# Shaping a minibinder against an actinomycete alpha/beta hydrolase

The target is an alpha/beta hydrolase from Actinomycetes, possibly a single domain of the protein. Its site is a largely hydrophobic surface, with a beta strand flanked by helices and loops.

Target sequence: MANAAADAVLDWYDSLPTPRSVGLLGFSQGGAMVLQMMRRRPGVFAYGVQLGGFVVNDTQPGDGALRSGRPPVFWGRGVHDGVIPAAAVRRTAMFSTQHLSITERVYPDLGHDVAGREVPDLAAFVTDQIARR

The binder has 69 residues, with three strands and a helix.

Starting design: MKVRGTVAQIPGDDYPRTTVEIPVPPLPEPDEDDPEASARDAAIGRAVFERLREELGDRISLIPIELVA

Co-folded model of the target and the binder:
């Protein structure tokens, strides 16, 4: 089911003129989509921003290539996020360490949201990725 | 429940400016079946993208992915 969602979006993406150096951004289930798309197209997306999301609990054929490439990903999440289960957070942390060049930021005063210091932190991350291209 | 992916697109440009809605099946986690929560999450993601676009201008090369119920 997560693959069908990712593939539908990727079919649309494949219909575009090839963009030079593009990243993905998503919050919550959109963040899970960011990771699923990167896993299904290793080497295609230059960076990712996944906010309050998670990695889907499956194995993808592209995970080995992703582990080799380790694309940069920003992961922002709140300490008081009651929506994303602790098991999903732990799974996402393990996956990210093994497959990505992860920049993880955990915000003590944040729930399931994007606010405060997370916004300038992620803007700095994106600026850095654009500069490297 | 149906979930829609939103992907911005501008042909031949580094900076996506168009939202396309693509019907997608629900993701398996978190198990959330609340349209108001999904709308709230989509609004948060959209606001973040718009804030980045304001700060970074036309240099932004980023596709926002947004799921809505």
């Amino acid at each position: 089911m997560a693959n069908a969602a990712a593939d539908a979006v990727l079919d649309w993406y494949d219909s575009l003129p090839t963009p030079r150096s593009v990243g993905l951004l998503g919050f919550s289930q959109g963040g899970a989509m960011v990771l699923q798309m990167m896993r299904r197209r290793p080497g295609v997306f230059a960076y990712g921003v996944q906010l309050g999301g998670f990695v889907v609990n499956d194995t993808q054929p592209g995970d080995g290539a992703l582990r080799s490439g380790r694309p940069p990903v920003f992961w922002g999440r709140g300490v008081h996020d009651g929506v994303i289960p602790a098991a999903a957070v732990r799974r996402t942390a393990m996956f990210s360490t093994q497959h990505l060049s992860i920049t993880e930021r955990v915000y003590p005063d944040l729930g399931h949201d994007v606010a405060g210091r997370e916004v300038p932190d992620l803007a700095a991350f994106v600026t850095d990725q654009i500069a490297r291209r | 429940m149906k979930v829609r992916g939103t992907v911005a697109q501008i042909p031949g440009d580094d900076y996506p400016r168009t939202t396309v809605e693509i019907p997608v099946p629900p993701l398996p986690e978190p198990d959330e079946d609340d349209p108001e929560a999904s709308a709230r999450d989509a609004a948060i993601g959209r606001a973040v993208f718009e804030r980045l676009r304001e700060e970074l201008g036309d240099r932004i090369s980023l596709i926002p992915i947004e799921l809505v119920a």

Every structure and binding outcome described here comes from computational prediction rather than measurement. Each candidate is made from the running best, and substitutions always refer to the binder.

## The central strand and its flanks

Candidate 1 combines E29L, S61E and P64E. Binder E29 touches target F54 and forms a salt bridge with R91, S61 hydrogen-bonds to target S21, G23 and Y47, and P64 grazes target L25. According to the structural model, the set leaves binding essentially unaffected. The salt bridge goes, while E61 keeps its hydrogen bonds and E64 rests on target L25, so losses and gains may cancel.

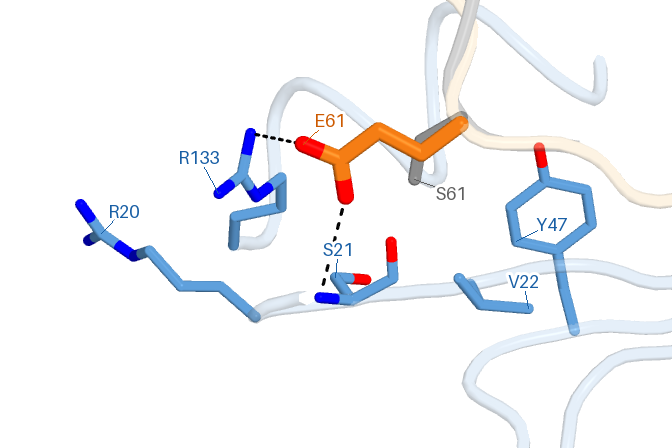
S61E near target S21 and Y47, with the old side chain gray, the new one orange and target residues blue. Throughout, dashed lines are the polar contacts of just the one model drawn; a bond that most other predictions lack is treated as absent in the text.

Candidate 2 carries E29I, P30Y and V48M. Binder E29 and P30 both meet target F54, and V48 touches target V114. This binder should bind about as avidly as the running best. M48 additionally reaches target L51, E118, V119 and L122, but the loop gives up its salt bridge and its hydrogen bond to target Q29, possibly offsetting that packing.

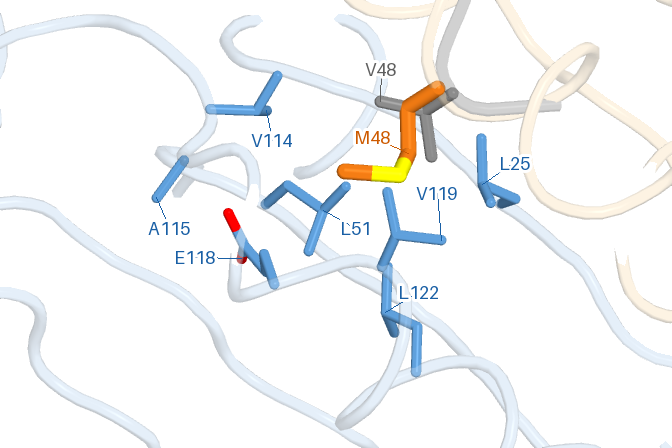
V48M among target L51, V114, V119 and L122.

Candidate 3 makes V20A, P28E, V48I and L62A. Binder V20 touches target W12, P28 skims target A2 and V56, V48 meets target V114, and L62 lies along target G23 to L25 and Y47. These changes are not predicted to alter affinity appreciably. A62 loses target L24 and L25, but binder F49 now meets L25 and I48 adds target L51 and L122, perhaps compensating.

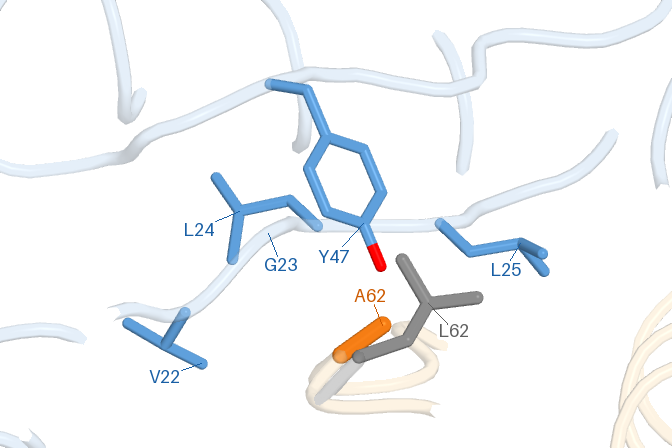
L62A beside target G23, L24, L25 and Y47.

Candidate 4 joins L62A, on the same strand contacts, to I22V and R51Q. Binder I22 touches target A8, V9 and W12, and R51 touches target V119. According to the model, binding stays about the same. V22 keeps only target A8, Q51 retains target V119, and A62 again sheds contacts, suggesting some tolerance for smaller side chains.

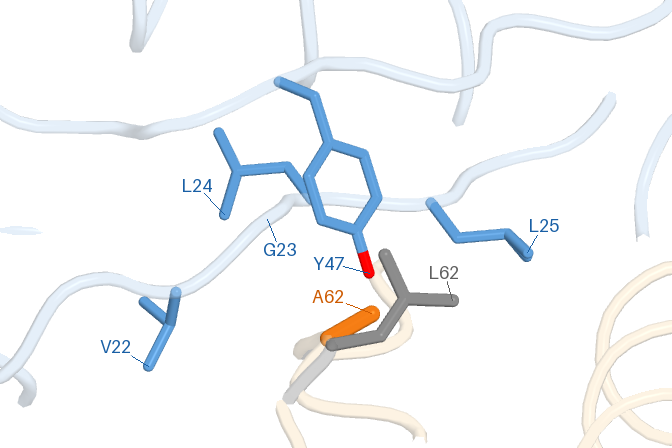
L62A facing target V22 to L25 and Y47.

Candidate 5 introduces R17S, P23K, L62I and I65L. Binder R17 has no stable partner, P23 grazes target A8, and L62 lines the target strand. Binder I65 pairs with the backbone of target L25 and touches M33 and M37. This binder should bind more avidly, and becomes the running best. I62 keeps the same partners, while L65 adds target L24 and V34. Leucine may fit this pose better, though its contribution is not isolated.

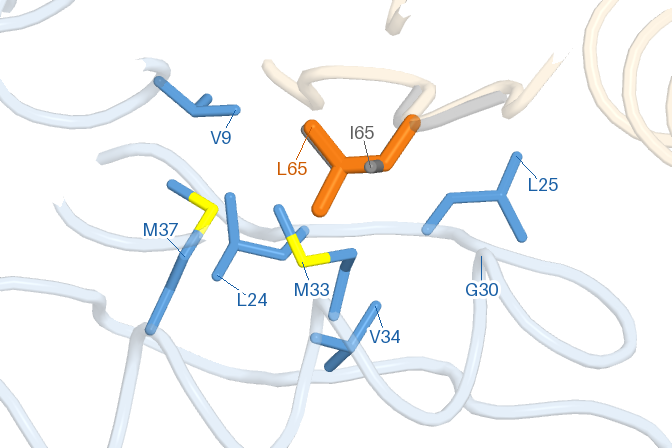
I65L among target L24, M33, V34 and M37.

## The binder's long loop and first strand

Candidate 6 brings K23Y, L27Y and R59F. Binder L27 sits against target A2, Q29 and M33, while K23 skims target A8 and R59 skims target T127 and I130. The changes are predicted to decrease affinity greatly. The binder cannot be placed reliably, so its new contacts are unknown. Tyrosine may be too bulky at position 27.

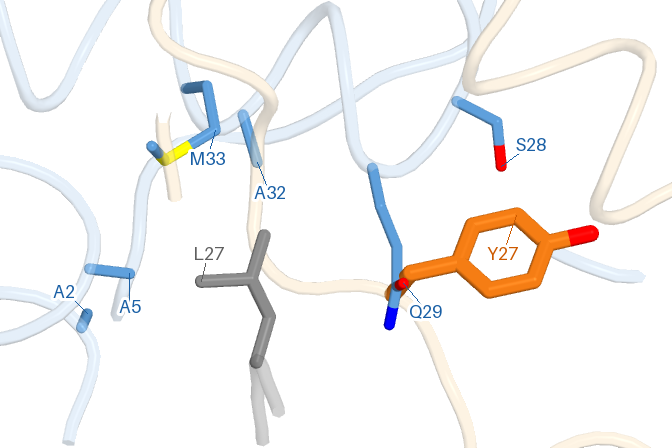
L27Y laid onto the earlier design's pose, near target A2, Q29 and M33.

Candidate 7 combines G5M, P25Y and R40K. Binder G5 grazes target W12, P25 rests on target A4 and A5, and R40 bonds to target H112 and D113. According to the model, these substitutions sharply decrease binding. No trustworthy placement emerges, leaving crowding or the loss of arginine's polar bonds as conjectures.

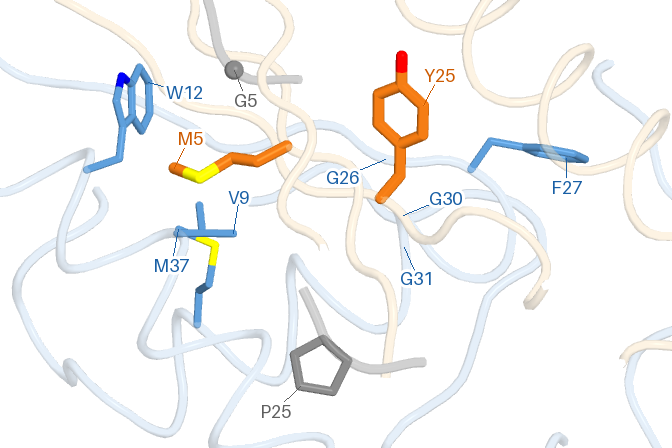
P25Y and G5M laid onto the earlier design's pose, with target V9, W12 and F27.

Candidate 8 makes Q9A, P11F and L65I. Binder Q9 now lacks a steady partner, P11 skims target R20, and L65 engages target L24, L25, M33, V34 and M37. This binder should bind more avidly, and becomes the running best.

The pose shifts: binder A8 and I10 now pair with the backbone of target L25 and G23, a role previously held by the third strand. Binder A9 touches target W12, F11 covers target P19 and V22, and I65 moves to target V9 and W12. The gain plausibly comes from this rearrangement as a whole.

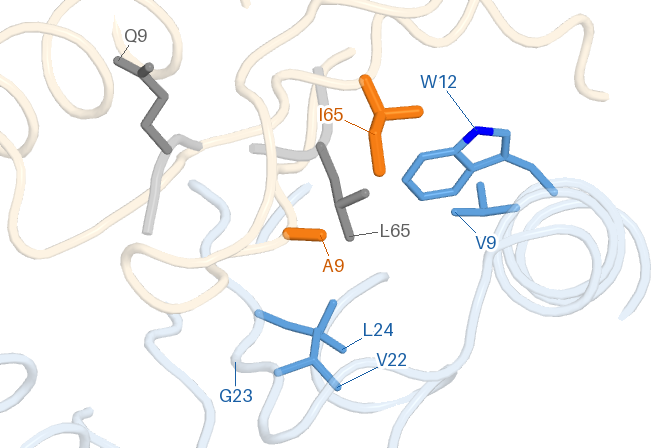
L65I and Q9A near target V9 and W12, with the old binder laid onto the new pose.

Candidate 9 carries A8V, E29Y and D31Q. Binder A8 pairs with target L25, while E29 and D31 only brush target Q29. The changes are expected to leave affinity much the same. V8 adds packing against target L25, Y29 hydrogen-bonds to target S28, and Q31 meets target V83. Losses elsewhere, including binder I10 against target Y47, may balance these gains.

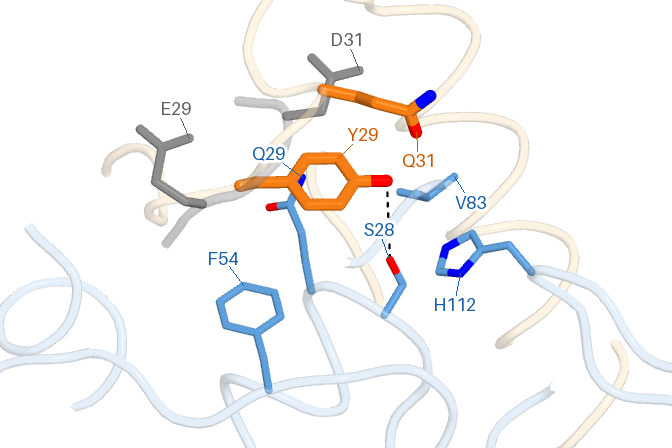
E29Y and D31Q near target S28, Q29 and V83.

Candidate 10 introduces A8H, R40S and L67H. Binder A8 and R40 bond to the backbone of target L25 and H112 respectively, and L67 touches target M33. According to the model, binding decreases greatly. H8 preserves the strand pairing, but S40 and H67 hold no lasting contacts. Serine is probably too short to replace arginine, though the histidines may also contribute.

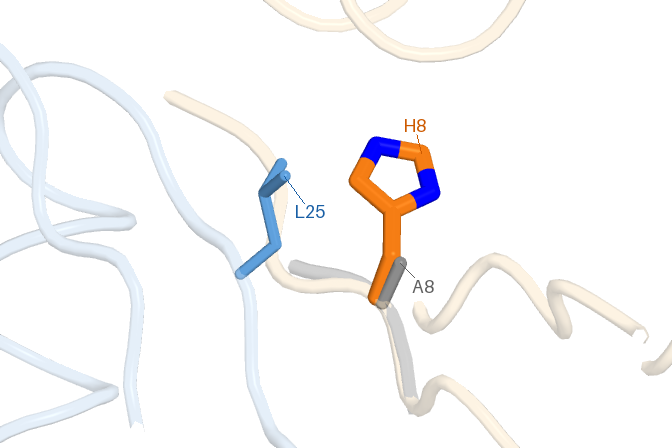
A8H beside target L25.

## The binder's helix and the paired strands

Candidate 11 combines V48I, R51D and L67I. Binder V48 touches target L25, L51, V114 and L122, R51 meets target V119, and L67 meets target M33. This binder should bind less avidly than the running best. I48 trades target L122 for F27, while the other two keep their partners. Since candidate 3 tolerates V48I in the earlier pose, the charge reversal near target E118 is a plausible cause.

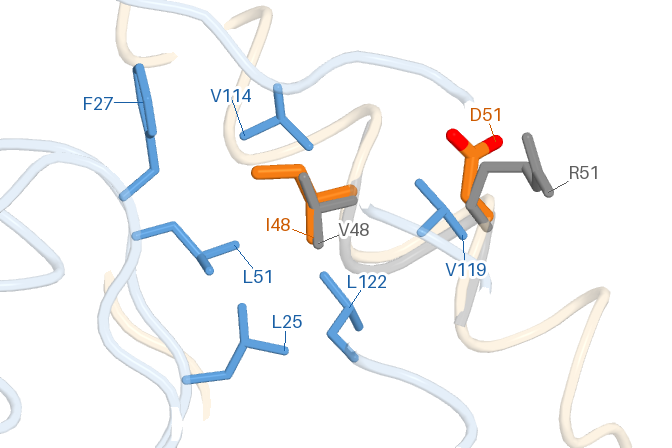
V48I and R51D near target F27, V114, V119 and L122.

Candidate 12 makes I10S, L27T, E29V and I65W. Binder I10 pairs with target G23 and touches L25 and Y47, L27 meets target Q29 and M33, E29 skims target Q29 and F54, and I65 touches target V9 and W12. The changes greatly decrease predicted affinity. In a shifted pose, S10 and T27 disengage and W65 takes over the pairing with target L25 from binder A8. Losing the first strand's grip probably matters.

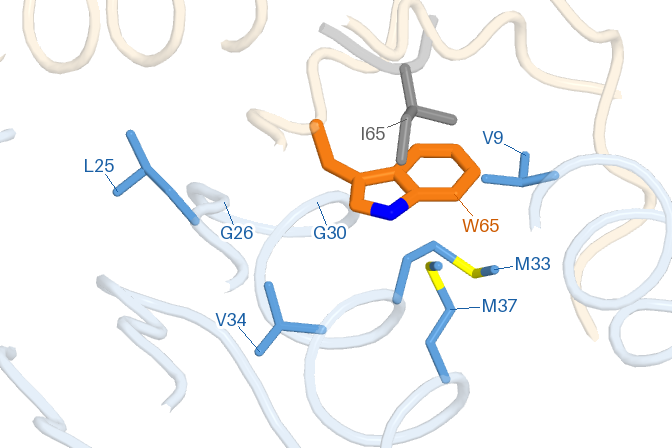
I65W near target V9, L25 and M33, with the old binder laid onto the new pose.

Candidate 13 brings F11Y, R51T and L56I. Binder F11 covers target P19 and V22, R51 touches target V119, and L56 touches target V126. According to the model, the set decreases binding. The pose shifts, Y11 turns to target R20, T51 nearly loses its partner, and the first strand's pairing disappears. The added hydroxyl may be ill suited to the nonpolar patch that phenylalanine occupies.

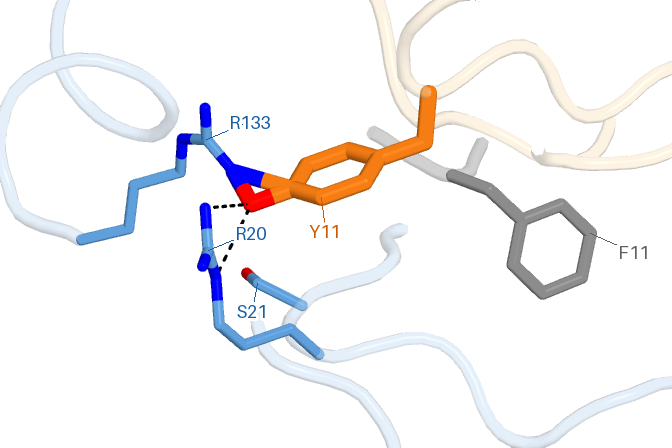
F11Y near target R20 and S21, with the old binder laid onto the new pose.

## The surface around target F27 and Q29

Candidate 14 carries F11I, G12L, P28K and D41I. Binder F11 covers target P19 and V22, and G12 grazes target S21. Binder P28 engages target A2, Q29, F54 and V56, while D41 hydrogen-bonds to target S28 and H112. This binder should bind far less avidly. L12 gains a backbone bond to target S21, but I11 loses target V22, K28 touches only target M1, and I41 cannot make aspartate's hydrogen bonds. Together these losses likely dominate.

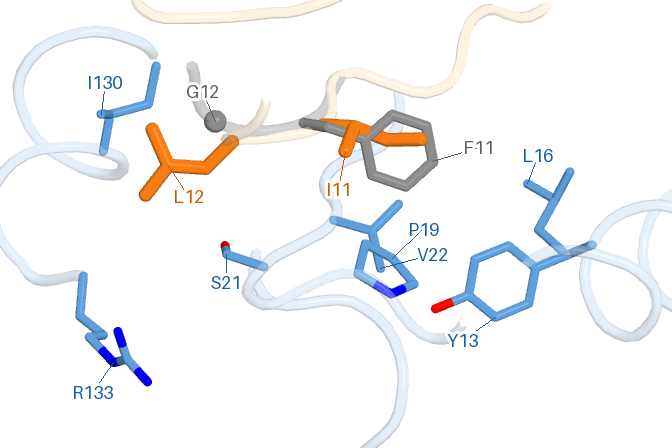
F11I and G12L near target P19, S21, V22 and I130.

Candidate 15 introduces D13N, V20T and P28F. Binder D13 skims target R20, V20 touches target W12, and P28 engages target A2, Q29, F54 and V56. The changes increase predicted affinity, giving a new running best. F28 keeps the backbone bond to target Q29 and spreads across target A32, M33, Q36, F54 and V56. N13 has no stable contact and T20 keeps its partner, so burial of the aromatic ring is the likeliest explanation, although it is not tested alone.

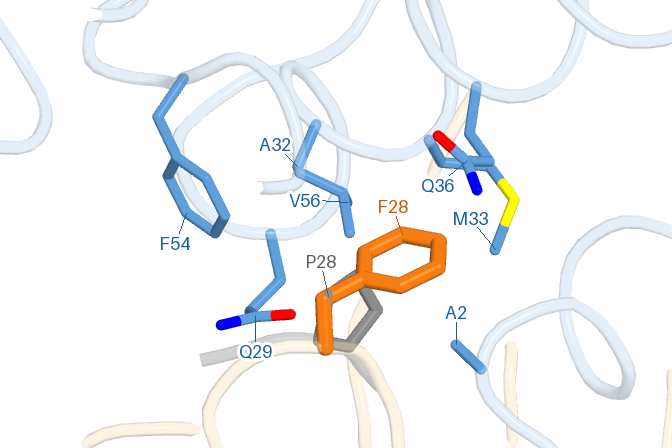
P28F among target A32, M33, Q36, F54 and V56.

Candidate 16 makes T20V, K23P and L27P. Binder T20 touches target W12, K23 brushes target A8, and L27 meets target Q29. According to the model, these substitutions decrease binding. P27 takes over the backbone bond to target Q29, while binder F28 loses that bond and its contact with target A32. The prolines may constrain the loop unfavorably.

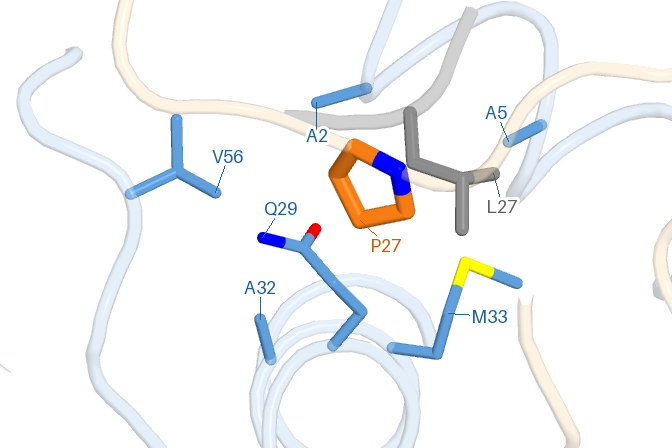
L27P near target Q29, A32 and M33.

Candidate 17 combines K23Y, F49Y and L52E. Binder K23 grazes target A8, F49 rests on target L25, and L52 touches target A123. This binder should bind far less avidly than the running best. Y23 stays peripheral, Y49 nearly leaves target L25, and E52 lies against target L122 and A123. Placing a charge and a hydroxyl by this hydrophobic surface is probably costly.

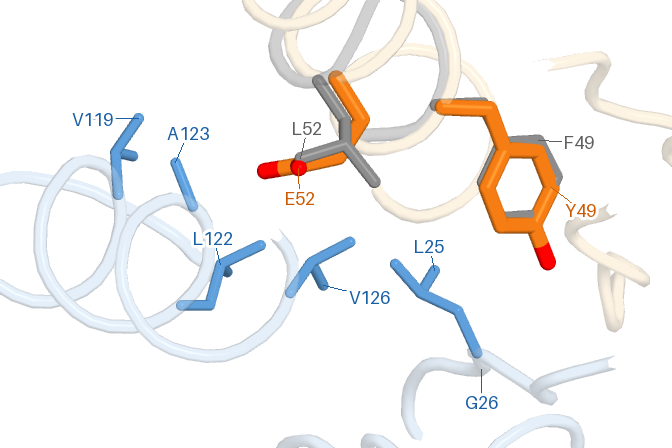
L52E and F49Y near target L25, L122 and A123.

Candidate 18 carries E29K, I44K, F49L and L67K. Binder I44 touches target F27, D113 and V114, F49 meets target L25, and E29 and L67 make only glancing contacts. The changes are expected to decrease affinity greatly. L49 keeps its partner, while K44 bonds to the backbone of target H112 but loses V114. Binder F28 also loses its bond to target Q29. Burying lysine against target F27 may cost more than the new bond repays.

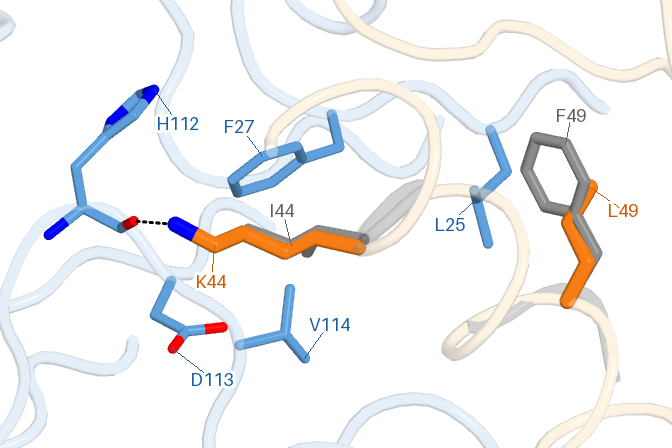
I44K and F49L near target L25, F27, H112 and V114.

## The assembled interface

The overall best is candidate 15, predicted to bind far better than the start and with a confidently modelled interface. It carries Q9A, P11F, D13N, R17S, V20T, P23K, P28F and L62I, with position 65 back at isoleucine.

Final design: MKVRGTVAAIFGNDYPSTTTEIKVPPLFEPDEDDPEASARDAAIGRAVFERLREELGDRISIIPIELVA

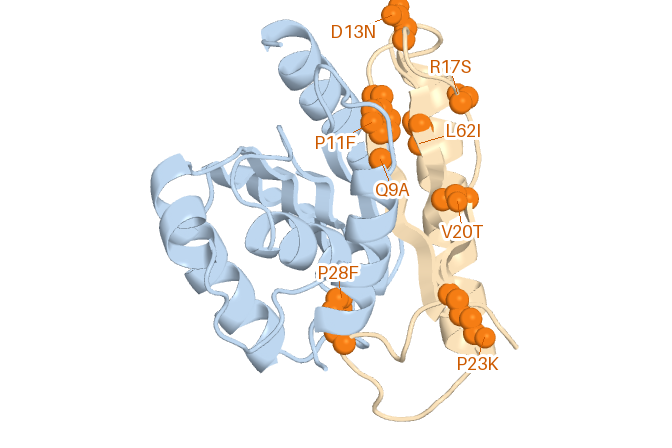
The whole final complex, with the target pale blue, the binder pale orange and side chains that differ from the start as orange spheres.

The predictions favor a binder whose A8 and I10 pair with the backbone of target L25 and G23, with hydrophobic packing on either side. Phenylalanine suits binder position 11, over target P19 and V22, and position 28, between target M33 and F54. Binder A9, T20, I22, I63 and I65 surround target W12. On the binder's helix, the favored pattern is nonpolar residues at 44, 48, 49, 52 and 56, with R40 and D41 supplying hydrogen bonds around target H112 and S28.

The predictions disfavor charges at binder positions 44 and 52, added hydroxyls at 10, 11 and 49, and replacement of L27, R40 or D41. Each of these lessons is an inference from substitutions made in groups.